# Reshaping an antibody interface on diaminopimelate epimerase

The surface this antibody Fv covered on a Bacillaceae diaminopimelate epimerase ran from a group of strands onto neighbouring helices and loops. It mixed hydrophobic patches with acidic side chains and exposed backbone. Every complex described here was modelled, and every binding outcome was a prediction rather than a measurement.

Target sequence: MNYLFHFETMKVVMIMKEEYRFRFQVHKVEESGDEYQSRDVTVFARIYNNKKDLICEGLFRVRFNAIGIYPFPADVAELISSKHLQRLLLMELKRYIKPQRKYLTPGEYKPVW

Starting design: VH: EVQLVQSGAEVKKPGESLKISCKGSGYSIDEQYIGWVRQMPGKGLEWMGYIFIAFSSIRYSEKFKVQVTISADKSISTAYLQWSSLKASDTAMYYCARGSPESSPPTRFEVWGQGTLVTVSS VL: DIVMTQTPLSLSVTPGQPASISCRSSQSYLDSDVKTYFHWYLQKPGQSPQLLIYEVSNRASGVPDRFSGSGSGTDFTLKISRVEAEDVGVYYCMQFRGFRFTFGQGTKVEIK

Computed backbone of the complex, before any changes:
């Protein structure tokens, strides 16, 4: 697995029964400026239905620090009405960031699509 | 103050190519999206597509997806709309517009360029 | 697939009188997994469009309070409580849904 090639490609399969596919890529990472030395990751996401139609795309922030990983529910609620889809997206954002934490240093990331 | 400044009016013949521009003034547009809107003479507004410059994400209206190309150059804060082969029916005013800074994707157009009049005639 | 139908297409108003413009979307906003947003724009003669009302009922910066928006589902209304000479132009409804922007046909407002 090549870090430069994409944590995004690891996120296709989990939700086929719930009829959504998620594709993620990191857009940027910033220091949050809080007391926990948190970093805020801005993730660009595309959400597809079971027919592979794009139904949503946007930026979703995820904060992480030594304590945990915290997607921003307000970012999700801004674009998505379905509570079920909101919960799925929050869960998948957390799963996407968790293995990458050591490599997500501040800066802008080159888009891959 | 934030402005979108468009390239000047164009007079062209059918079959010629054209690329018109929309430049951000007062701030960089690479953190925003830029939409393109057509207005044919005496007609209403038609959305053509948008580009999220920072994400290289381009979306087209179904009507325009094979007729035009939307692109950008981040280094000069400029978005482009181009045709490979103009038709007389492309005669129109073309606006660029910036979306809401609080949303991604943008949900509305808030700042508009002054328009570029394109005239295509024999 | 979405069609935004405005009524009337033209409106001639005596100064100081109210005006009302309706917009109907061909799709219900209540059945979507994603949000749908609805706005009004004004294009004054010889000018670029400008945002007037966003998200159904919120006035954009600098828009006088004689302008108000309302609606739900598929039916939306823009009202001008007292039309002034500076209000002449073409009013457009617009929605954002599914990464598509759709304008209505426009309503031309003139002063008698």
């Amino acid at each position: 697995m090549n870090y430069l090639f994409h944590f995004e490609t690891m996120k296709v399969v989990m939700i086929m029964k719930e009829e959504y596919r998620f594709r993620f890529q990191v857009h940027k990472v910033e220091e949050s400026g809080d007391e926990y030395q948190s970093r805020d990751v801005t993730v660009f996401a595309r959400i597809y239905n079971n027919k592979k139609d794009l139904i949503c795309e946007g930026l979703f922030r995820v904060r992480f620090n030594a304590i945990g990983i915290y997607p921003f529910p307000a970012d999700v609620a801004e674009l998505i009405s379905s509570k079920h889809l909101q919960r799925l997206l929050l869960m998948e954002l957390k799963r996407y960031i968790k293995p990458q934490r050591k490599y997500l240093t501040p800066g802008e990331y080159k888009p891959v699509w | 103050e934030v402005q979108l400044v468009q390239s000047g009016a164009e007079v062209k013949k059918p079959g010629e190519s054209l690329k018109i521009s929309c430049k951000g003034s007062g701030y960089s547009i690479d953190e925003q999206y830029i939409g393109w809107v057509r207005q044919m003479p005496g007609k209403g507004l038609e959305w053509m597509g948008y580009i999220f410059i920072a994400f290289s994400s381009i979306r087209y209206s179904e009507k325009f997806k094979v007729q035009v190309t939307i692109s950008a150059d981040k280094s000069i804060s400029t978005a482009y709309l181009q045709w490979s082969s103009l038709k007389a029916s492309d005669t129109a005013m073309y606006y660029c517009a910036r979306g809401s800074p609080e949303s991604s994707p943008p949900t509305r157009f808030e700042v508009w360029g002054q328009g570029t009049l394109v005239t295509v005639s024999s | 697939d979405i069609v935004m139908t405005q009524t009337p297409l033209s409106l001639s108003v005596t100064p100081g009188q109210p005006a009302s413009i309706s917009c109907r979307s061909s799709q219900s906003y209540l059945d979507s997994d994603v949000k749908t947003y609805f706005h009004w724009y004004l294009q004054k003669p010889g000018q670029s469009p400008q945002l007037l009302i966003y998200e159904v009922s919120n006035r954009a910066s600098g828009v006088p309070d004689r302008f108000s928006g309302s609606g739900s589902g598929t039916d939306f209304t823009l009202k001008i409580s007292r039309v002034e000479a500076e209000d002449v132009g073409v009013y457009y409804c617009m929605q954002f849904r599914g990464f598509r922007f759709t304008f209505g046909q426009g309503t031309k407002v003139e002063i008698k």

Numbering is sequential along each chain. Antibody residues are labelled heavy or light, and all others belong to the target. Each step altered the incumbent, the best design up to that point.

## 1. Heavy Y50P/S103R

Heavy Tyr50 in CDR-H2 hydrogen-bonded to Glu57, and heavy Ser103 in CDR-H3 to Glu78. The variant scored below the starting design. Its pose was uncertain, but proline cannot replace tyrosine's hydroxyl, and arginine may have been too long despite its complementary charge.

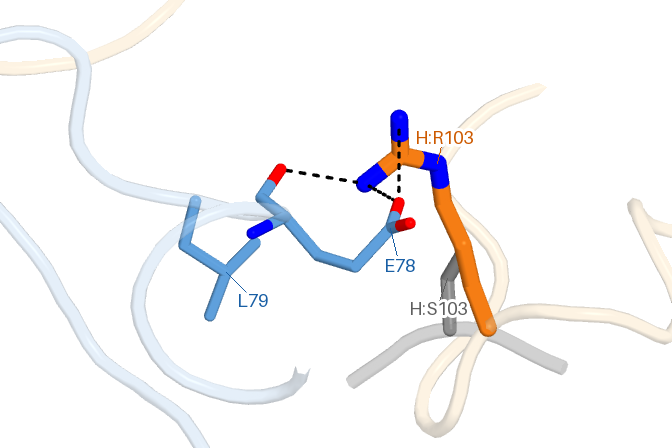
Heavy S103R beside Glu78 and Leu79, with the old side chain gray, the new one orange and target residues blue. These views use one predicted model apiece and draw its polar contacts as dashes; the text goes by what most predictions agree on, which may be fewer bonds.

## 2. Heavy I29F and light V34G

Heavy Ile29 in CDR-H1 had no stable contact, while light Val34 in CDR-L1 rested against Ile55 and Cys56. The result was a predicted loss. No reliable pose emerged, though glycine would remove valine's hydrophobic surface and could loosen the loop.

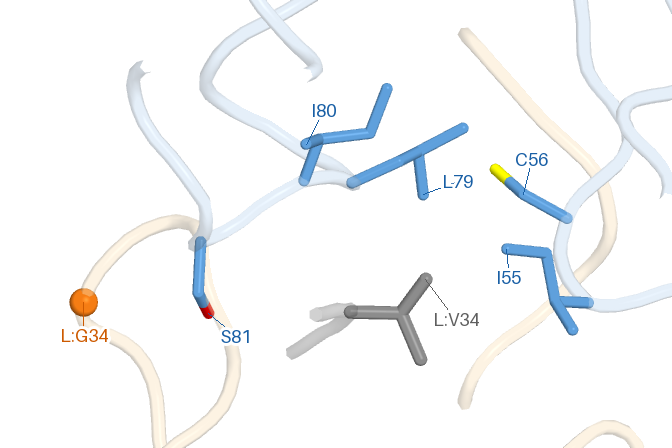
Light V34G, overlaid on the earlier design's pose, near Ile55, Cys56 and Ser81.

## 3. Heavy S56G/S104D

Heavy Ser56 in CDR-H2 lacked a regular partner, and heavy Ser104 in CDR-H3 lay against Leu59. This pair ranked worse. The complex could not be modelled with confidence, but placing a charge beside leucine, on an already acidic surface, was a plausible cost.

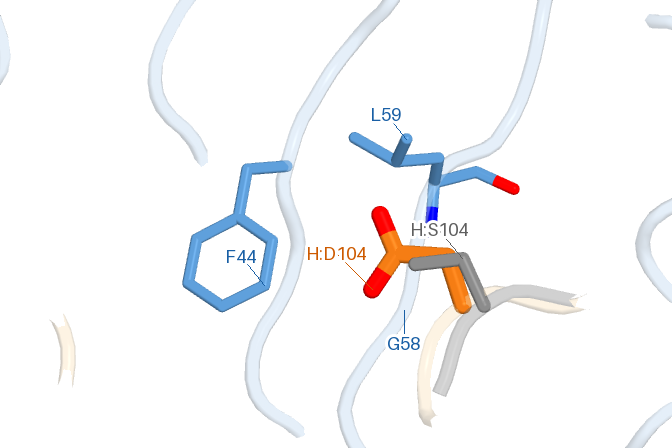
Heavy S104D, overlaid on the earlier design's pose, near Phe44, Gly58 and Leu59.

## 4. Heavy S56A and light V34L

The unengaged heavy Ser56 lost its hydroxyl, and light Val34, against Ile55 and Cys56, grew by a carbon. The design scored below the incumbent. Without a dependable pose, a poor fit for leucine was only one possible cause.

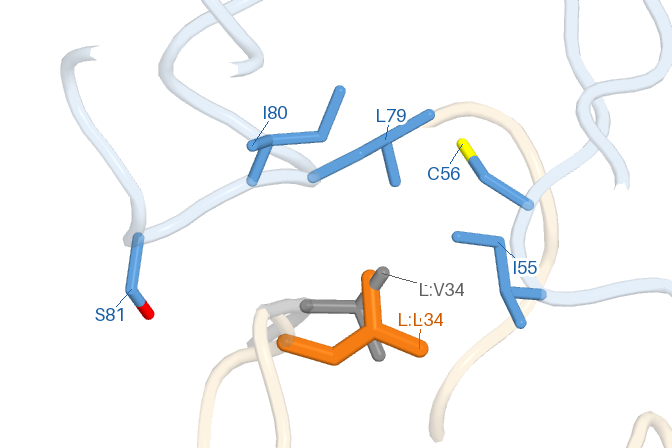
Light V34L near Ile55, Cys56 and Leu79.

## 5. Heavy S103D/S104L

These serines had bonded to Glu78 and touched Leu59, respectively. Replacing them brought a predicted loss. The new geometry was unresolved, but aspartate might have repelled Glu78, and leucine might have crowded the loop.

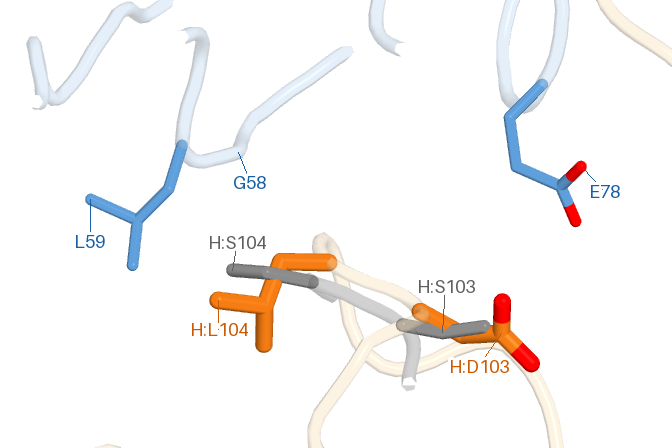
Heavy S103D/S104L beside Gly58, Leu59 and Glu78.

## 6. Heavy E102R/P105S

In CDR-H3, heavy Glu102 had no lasting contact, whereas heavy Pro105 sat against Glu57 and Leu79. The variant ranked better and became the incumbent.

Heavy Ser105 still touched Leu79 and added a hydrogen bond to the Glu57 backbone, while heavy Arg102 approached the similarly charged Arg61. Heavy Tyr33 replaced heavy Tyr50 and heavy Ser57 in bonding to Glu57, and heavy Ser57 left Phe44. CDR-L1 gained bonds to the backbone of Glu78 and Leu79. Serine's new bond seemed the likelier benefit, although the changes were not separated.

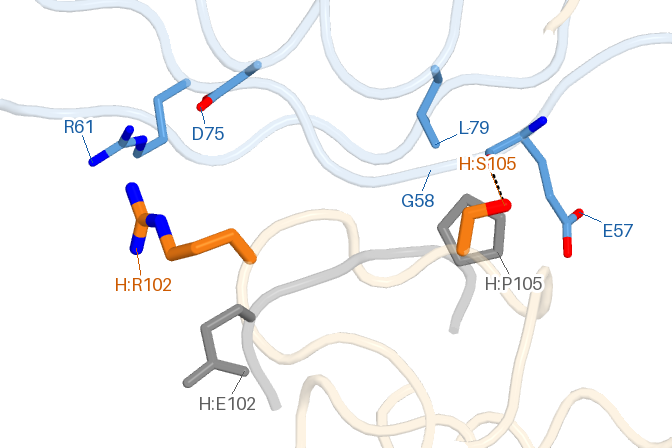
Heavy E102R/P105S with Glu57, Arg61 and Leu79.

## 7. Heavy S100I

Heavy Ser100 in CDR-H3 made no consistent target contact. The variant ranked level with the incumbent, which stayed. Isoleucine found no partner either, probably leaving its extra hydrophobic surface unused.

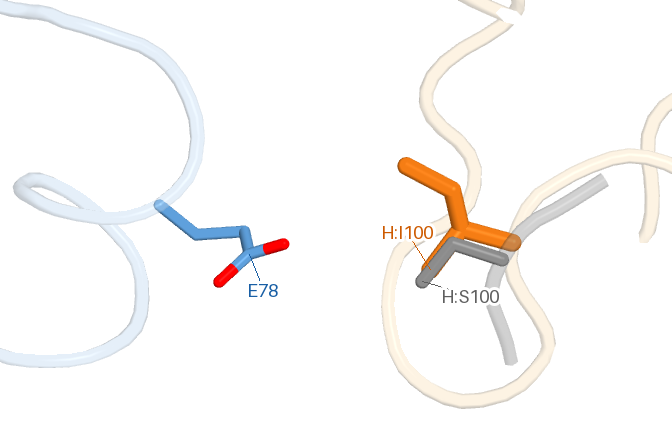
Heavy S100I with Glu78.

## 8. Heavy R102E and light F38L

Heavy Arg102, near Arg61, reverted to glutamate, and light Phe38, a CDR-L1 residue without stable target contacts, became leucine. The ranking was essentially unchanged, and neither change was kept. Neither new residue engaged the target. Arginine thus appeared dispensable, pointing toward heavy Ser105 in step 6, though the two changes here could have offset each other.

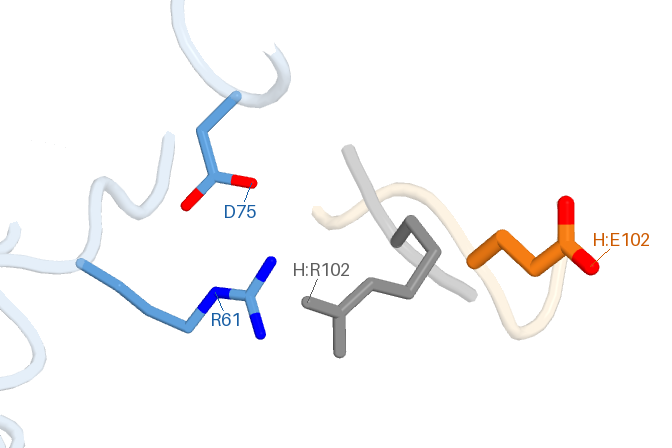
Heavy R102E with Arg61 and Asp75.

## 9. Light F99V

Light Phe99 in CDR-L3 lay across Leu54, Cys56 and Glu57. This single change gave a large predicted gain and was carried forward.

Valine reached the same residues with less bulk. Heavy Tyr50 regained Glu57, heavy Ser57 returned to Phe44, and heavy Arg59 settled against Leu54, while the bonds that heavy Tyr33 and CDR-L1 had acquired in step 6 disappeared. The smaller side chain probably let CDR-H2 sit better against the strands.

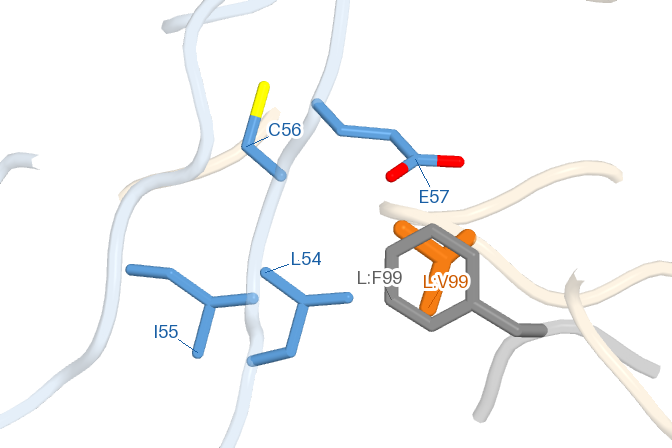
Light F99V against Leu54, Ile55, Cys56 and Glu57.

## 10. Heavy E31D/P101G

Heavy Glu31 in CDR-H1 touched and hydrogen-bonded to His27, close to the acidic Glu108. Heavy Pro101 in CDR-H3 had no regular partner. The pair scored far below the incumbent.

Aspartate kept the hydrogen bond and added a salt bridge to Lys28, but no longer packed against His27. Heavy Ser57 also left Phe44, and light Val34 left Ile55. Lost packing, or a more flexible CDR-H3, may have outweighed the salt bridge.

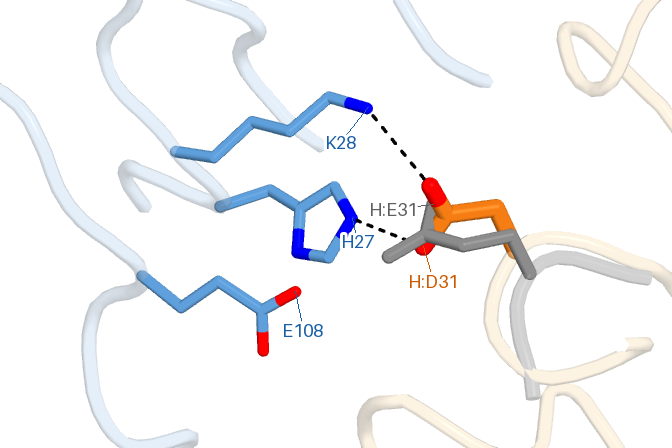
Heavy E31D among His27, Lys28 and Glu108.

## 11. Light F38L

Light Phe38, still without a stable target contact, was now changed alone. The variant ranked worse. Leucine also stayed unengaged, but light Lys35 lost its packing against Leu79, and light Asp33 neared the acidic Glu18. The ring may have supported CDR-L1, a role perhaps masked by the different sequence in step 8.

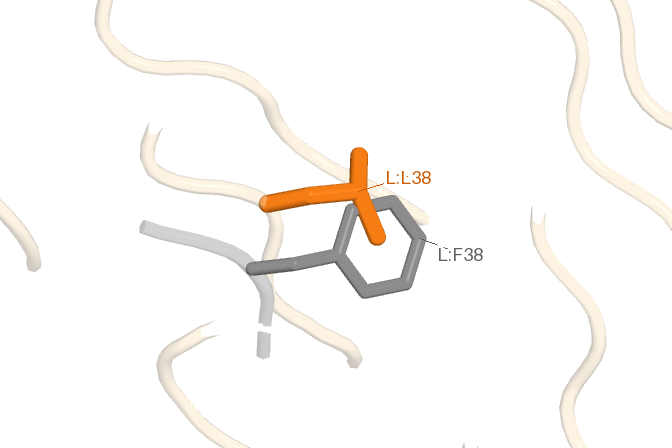
Light F38L, with no target residue near enough to draw.

## 12. Heavy D30T and light G98N

Heavy Asp30 in CDR-H1 had no persistent contact, and light Gly98 in CDR-L3 only grazed Ile55. A predicted loss followed. Asparagine merely brushed Asp53, Leu54 and Ile55. CDR-L1 gained bonds to the target backbone, but heavy Ser57, light Val34 and light Lys35 lost packing, suggesting an unfavourable shift in seating.

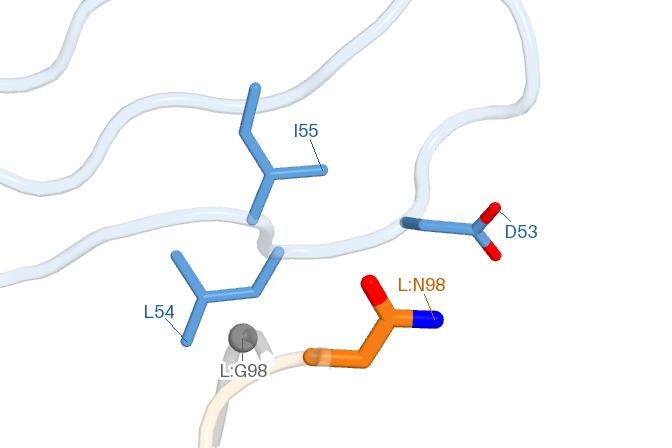
Light G98N near Asp53, Leu54 and Ile55, with the old binder overlaid on the new pose.

## 13. Heavy R59G and light D33E

Heavy Arg59 in CDR-H2 lay against Leu54 and formed a salt bridge with Glu57, despite nearby Arg46. Light Asp33 in CDR-L1 hydrogen-bonded to Tyr20 and paired its backbone with Ser81 and Ser82. The design ranked far worse.

Glutamate preserved those bonds and also reached Ile55 and Leu85, although light Val34 lost Ile55. Glycine retained none of arginine's contacts, making it the likelier, though unproven, cause.

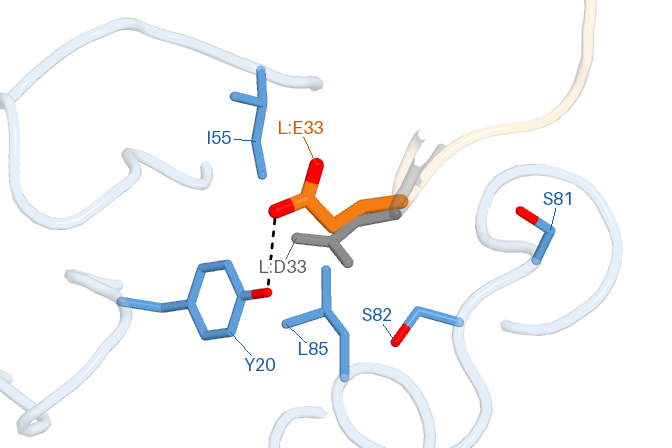
Light D33E with Tyr20, Ile55, Ser81, Ser82 and Leu85.

## 14. Heavy I29F/R102G

Neither heavy Ile29 nor heavy Arg102 held a stable target contact in the incumbent. Changing them produced a large predicted loss. Their replacements were equally unengaged, yet packing elsewhere against Phe44, Leu54 and Ile55 was lost. Direct contacts did not explain the result, and altered loop shapes may have been responsible.

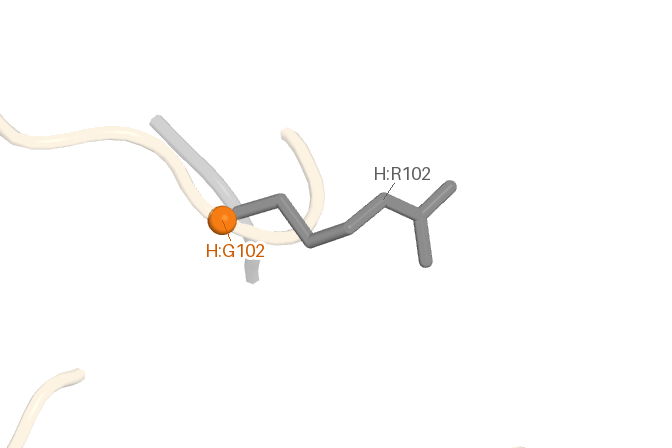
Heavy R102G, with no target residue within drawing range.

## 15. Heavy R59K and light Y37R

Heavy Arg59 engaged Leu54 and Glu57, while light Tyr37 in CDR-L1 bonded to the Glu78 backbone. The variant scored below the incumbent. Light Arg37 kept that bond and leaned against Glu78, but heavy Lys59 held neither of its predecessor's partners. Positive charge alone apparently could not replace arginine's reach and flat guanidinium group.

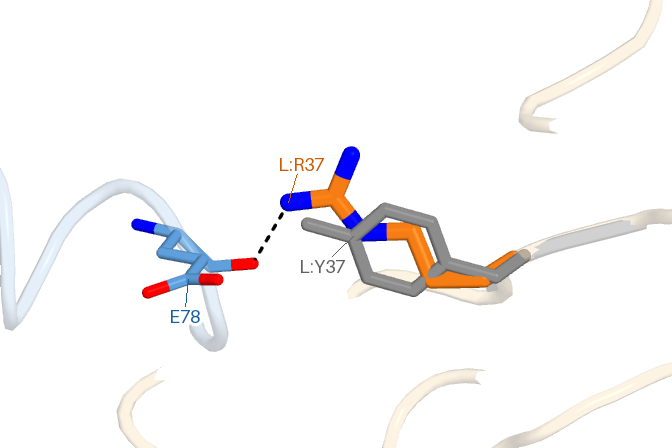
Light Y37R beside Glu78.

## 16. Heavy F55L and light D31N

Heavy Phe55 in CDR-H2 touched Gln25, His27, Phe44, Pro111 and Trp113. Light Asp31 in CDR-L1 had no regular partner. The pair scored above the incumbent and replaced it.

Leucine stayed against His27, Phe44 and Pro111, and its backbone bonded to Trp113. Heavy Phe52 now reached His27, and heavy Ser57 reached Trp113. The smaller residue may have let its neighbours approach, while removing a negative charge from the light chain may also have suited this acidic surface.

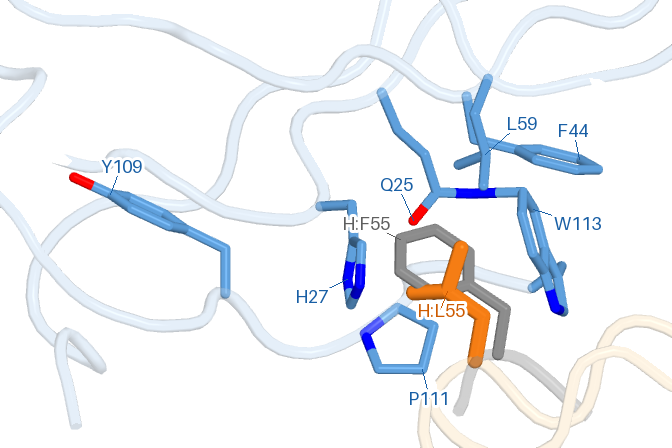
Heavy F55L among His27, Phe44, Pro111 and Trp113.

## What the predictions favored

The best design carried heavy F55L/E102R/P105S and light D31N/F99V, and it scored far above the start.

Final design: VH: EVQLVQSGAEVKKPGESLKISCKGSGYSIDEQYIGWVRQMPGKGLEWMGYIFIALSSIRYSEKFKVQVTISADKSISTAYLQWSSLKASDTAMYYCARGSPRSSSPTRFEVWGQGTLVTVSS VL: DIVMTQTPLSLSVTPGQPASISCRSSQSYLNSDVKTYFHWYLQKPGQSPQLLIYEVSNRASGVPDRFSGSGSGTDFTLKISRVEAEDVGVYYCMQFRGVRFTFGQGTKVEIK

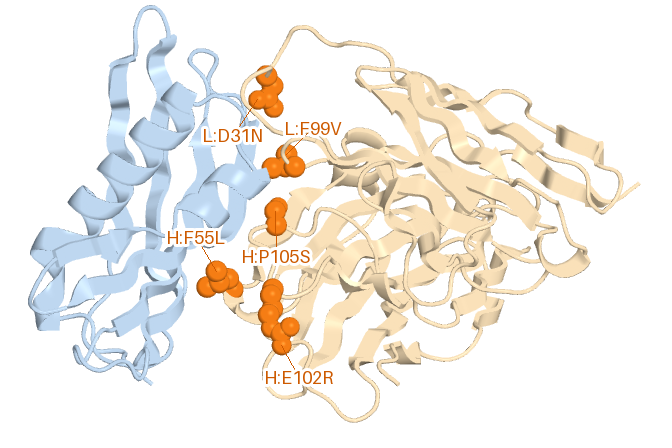
The final complex, with the target pale blue, the binder pale orange and side chains that differ from the start as orange spheres.

Against the strands, the predictions favored modest hydrophobic side chains: most clearly light Val99 by Leu54 and Cys56, and more tentatively heavy Leu55 by Phe44 and light Val34 by Ile55. Glu57 was best served by the hydroxyl of heavy Tyr50 and the guanidinium of heavy Arg59.

Small hydrogen-bonding residues suited heavy positions 103 to 105, where serines engaged Glu78 and the backbone of Glu57, Leu59 and Asp75. Light Asp33, light Lys35 and light Tyr37 bonded to the backbone between Glu78 and Ser82. Heavy Glu31 and the framework residue heavy Lys74 supplied complementary charges for Lys28 and Glu108.

The predictions disfavored variants with new loop glycines, bulky or charged residues at heavy positions 103 and 104, or a replacement for heavy Arg59, though all of that evidence came from paired changes. They also favored keeping light Phe38, which mattered even without a stable target contact.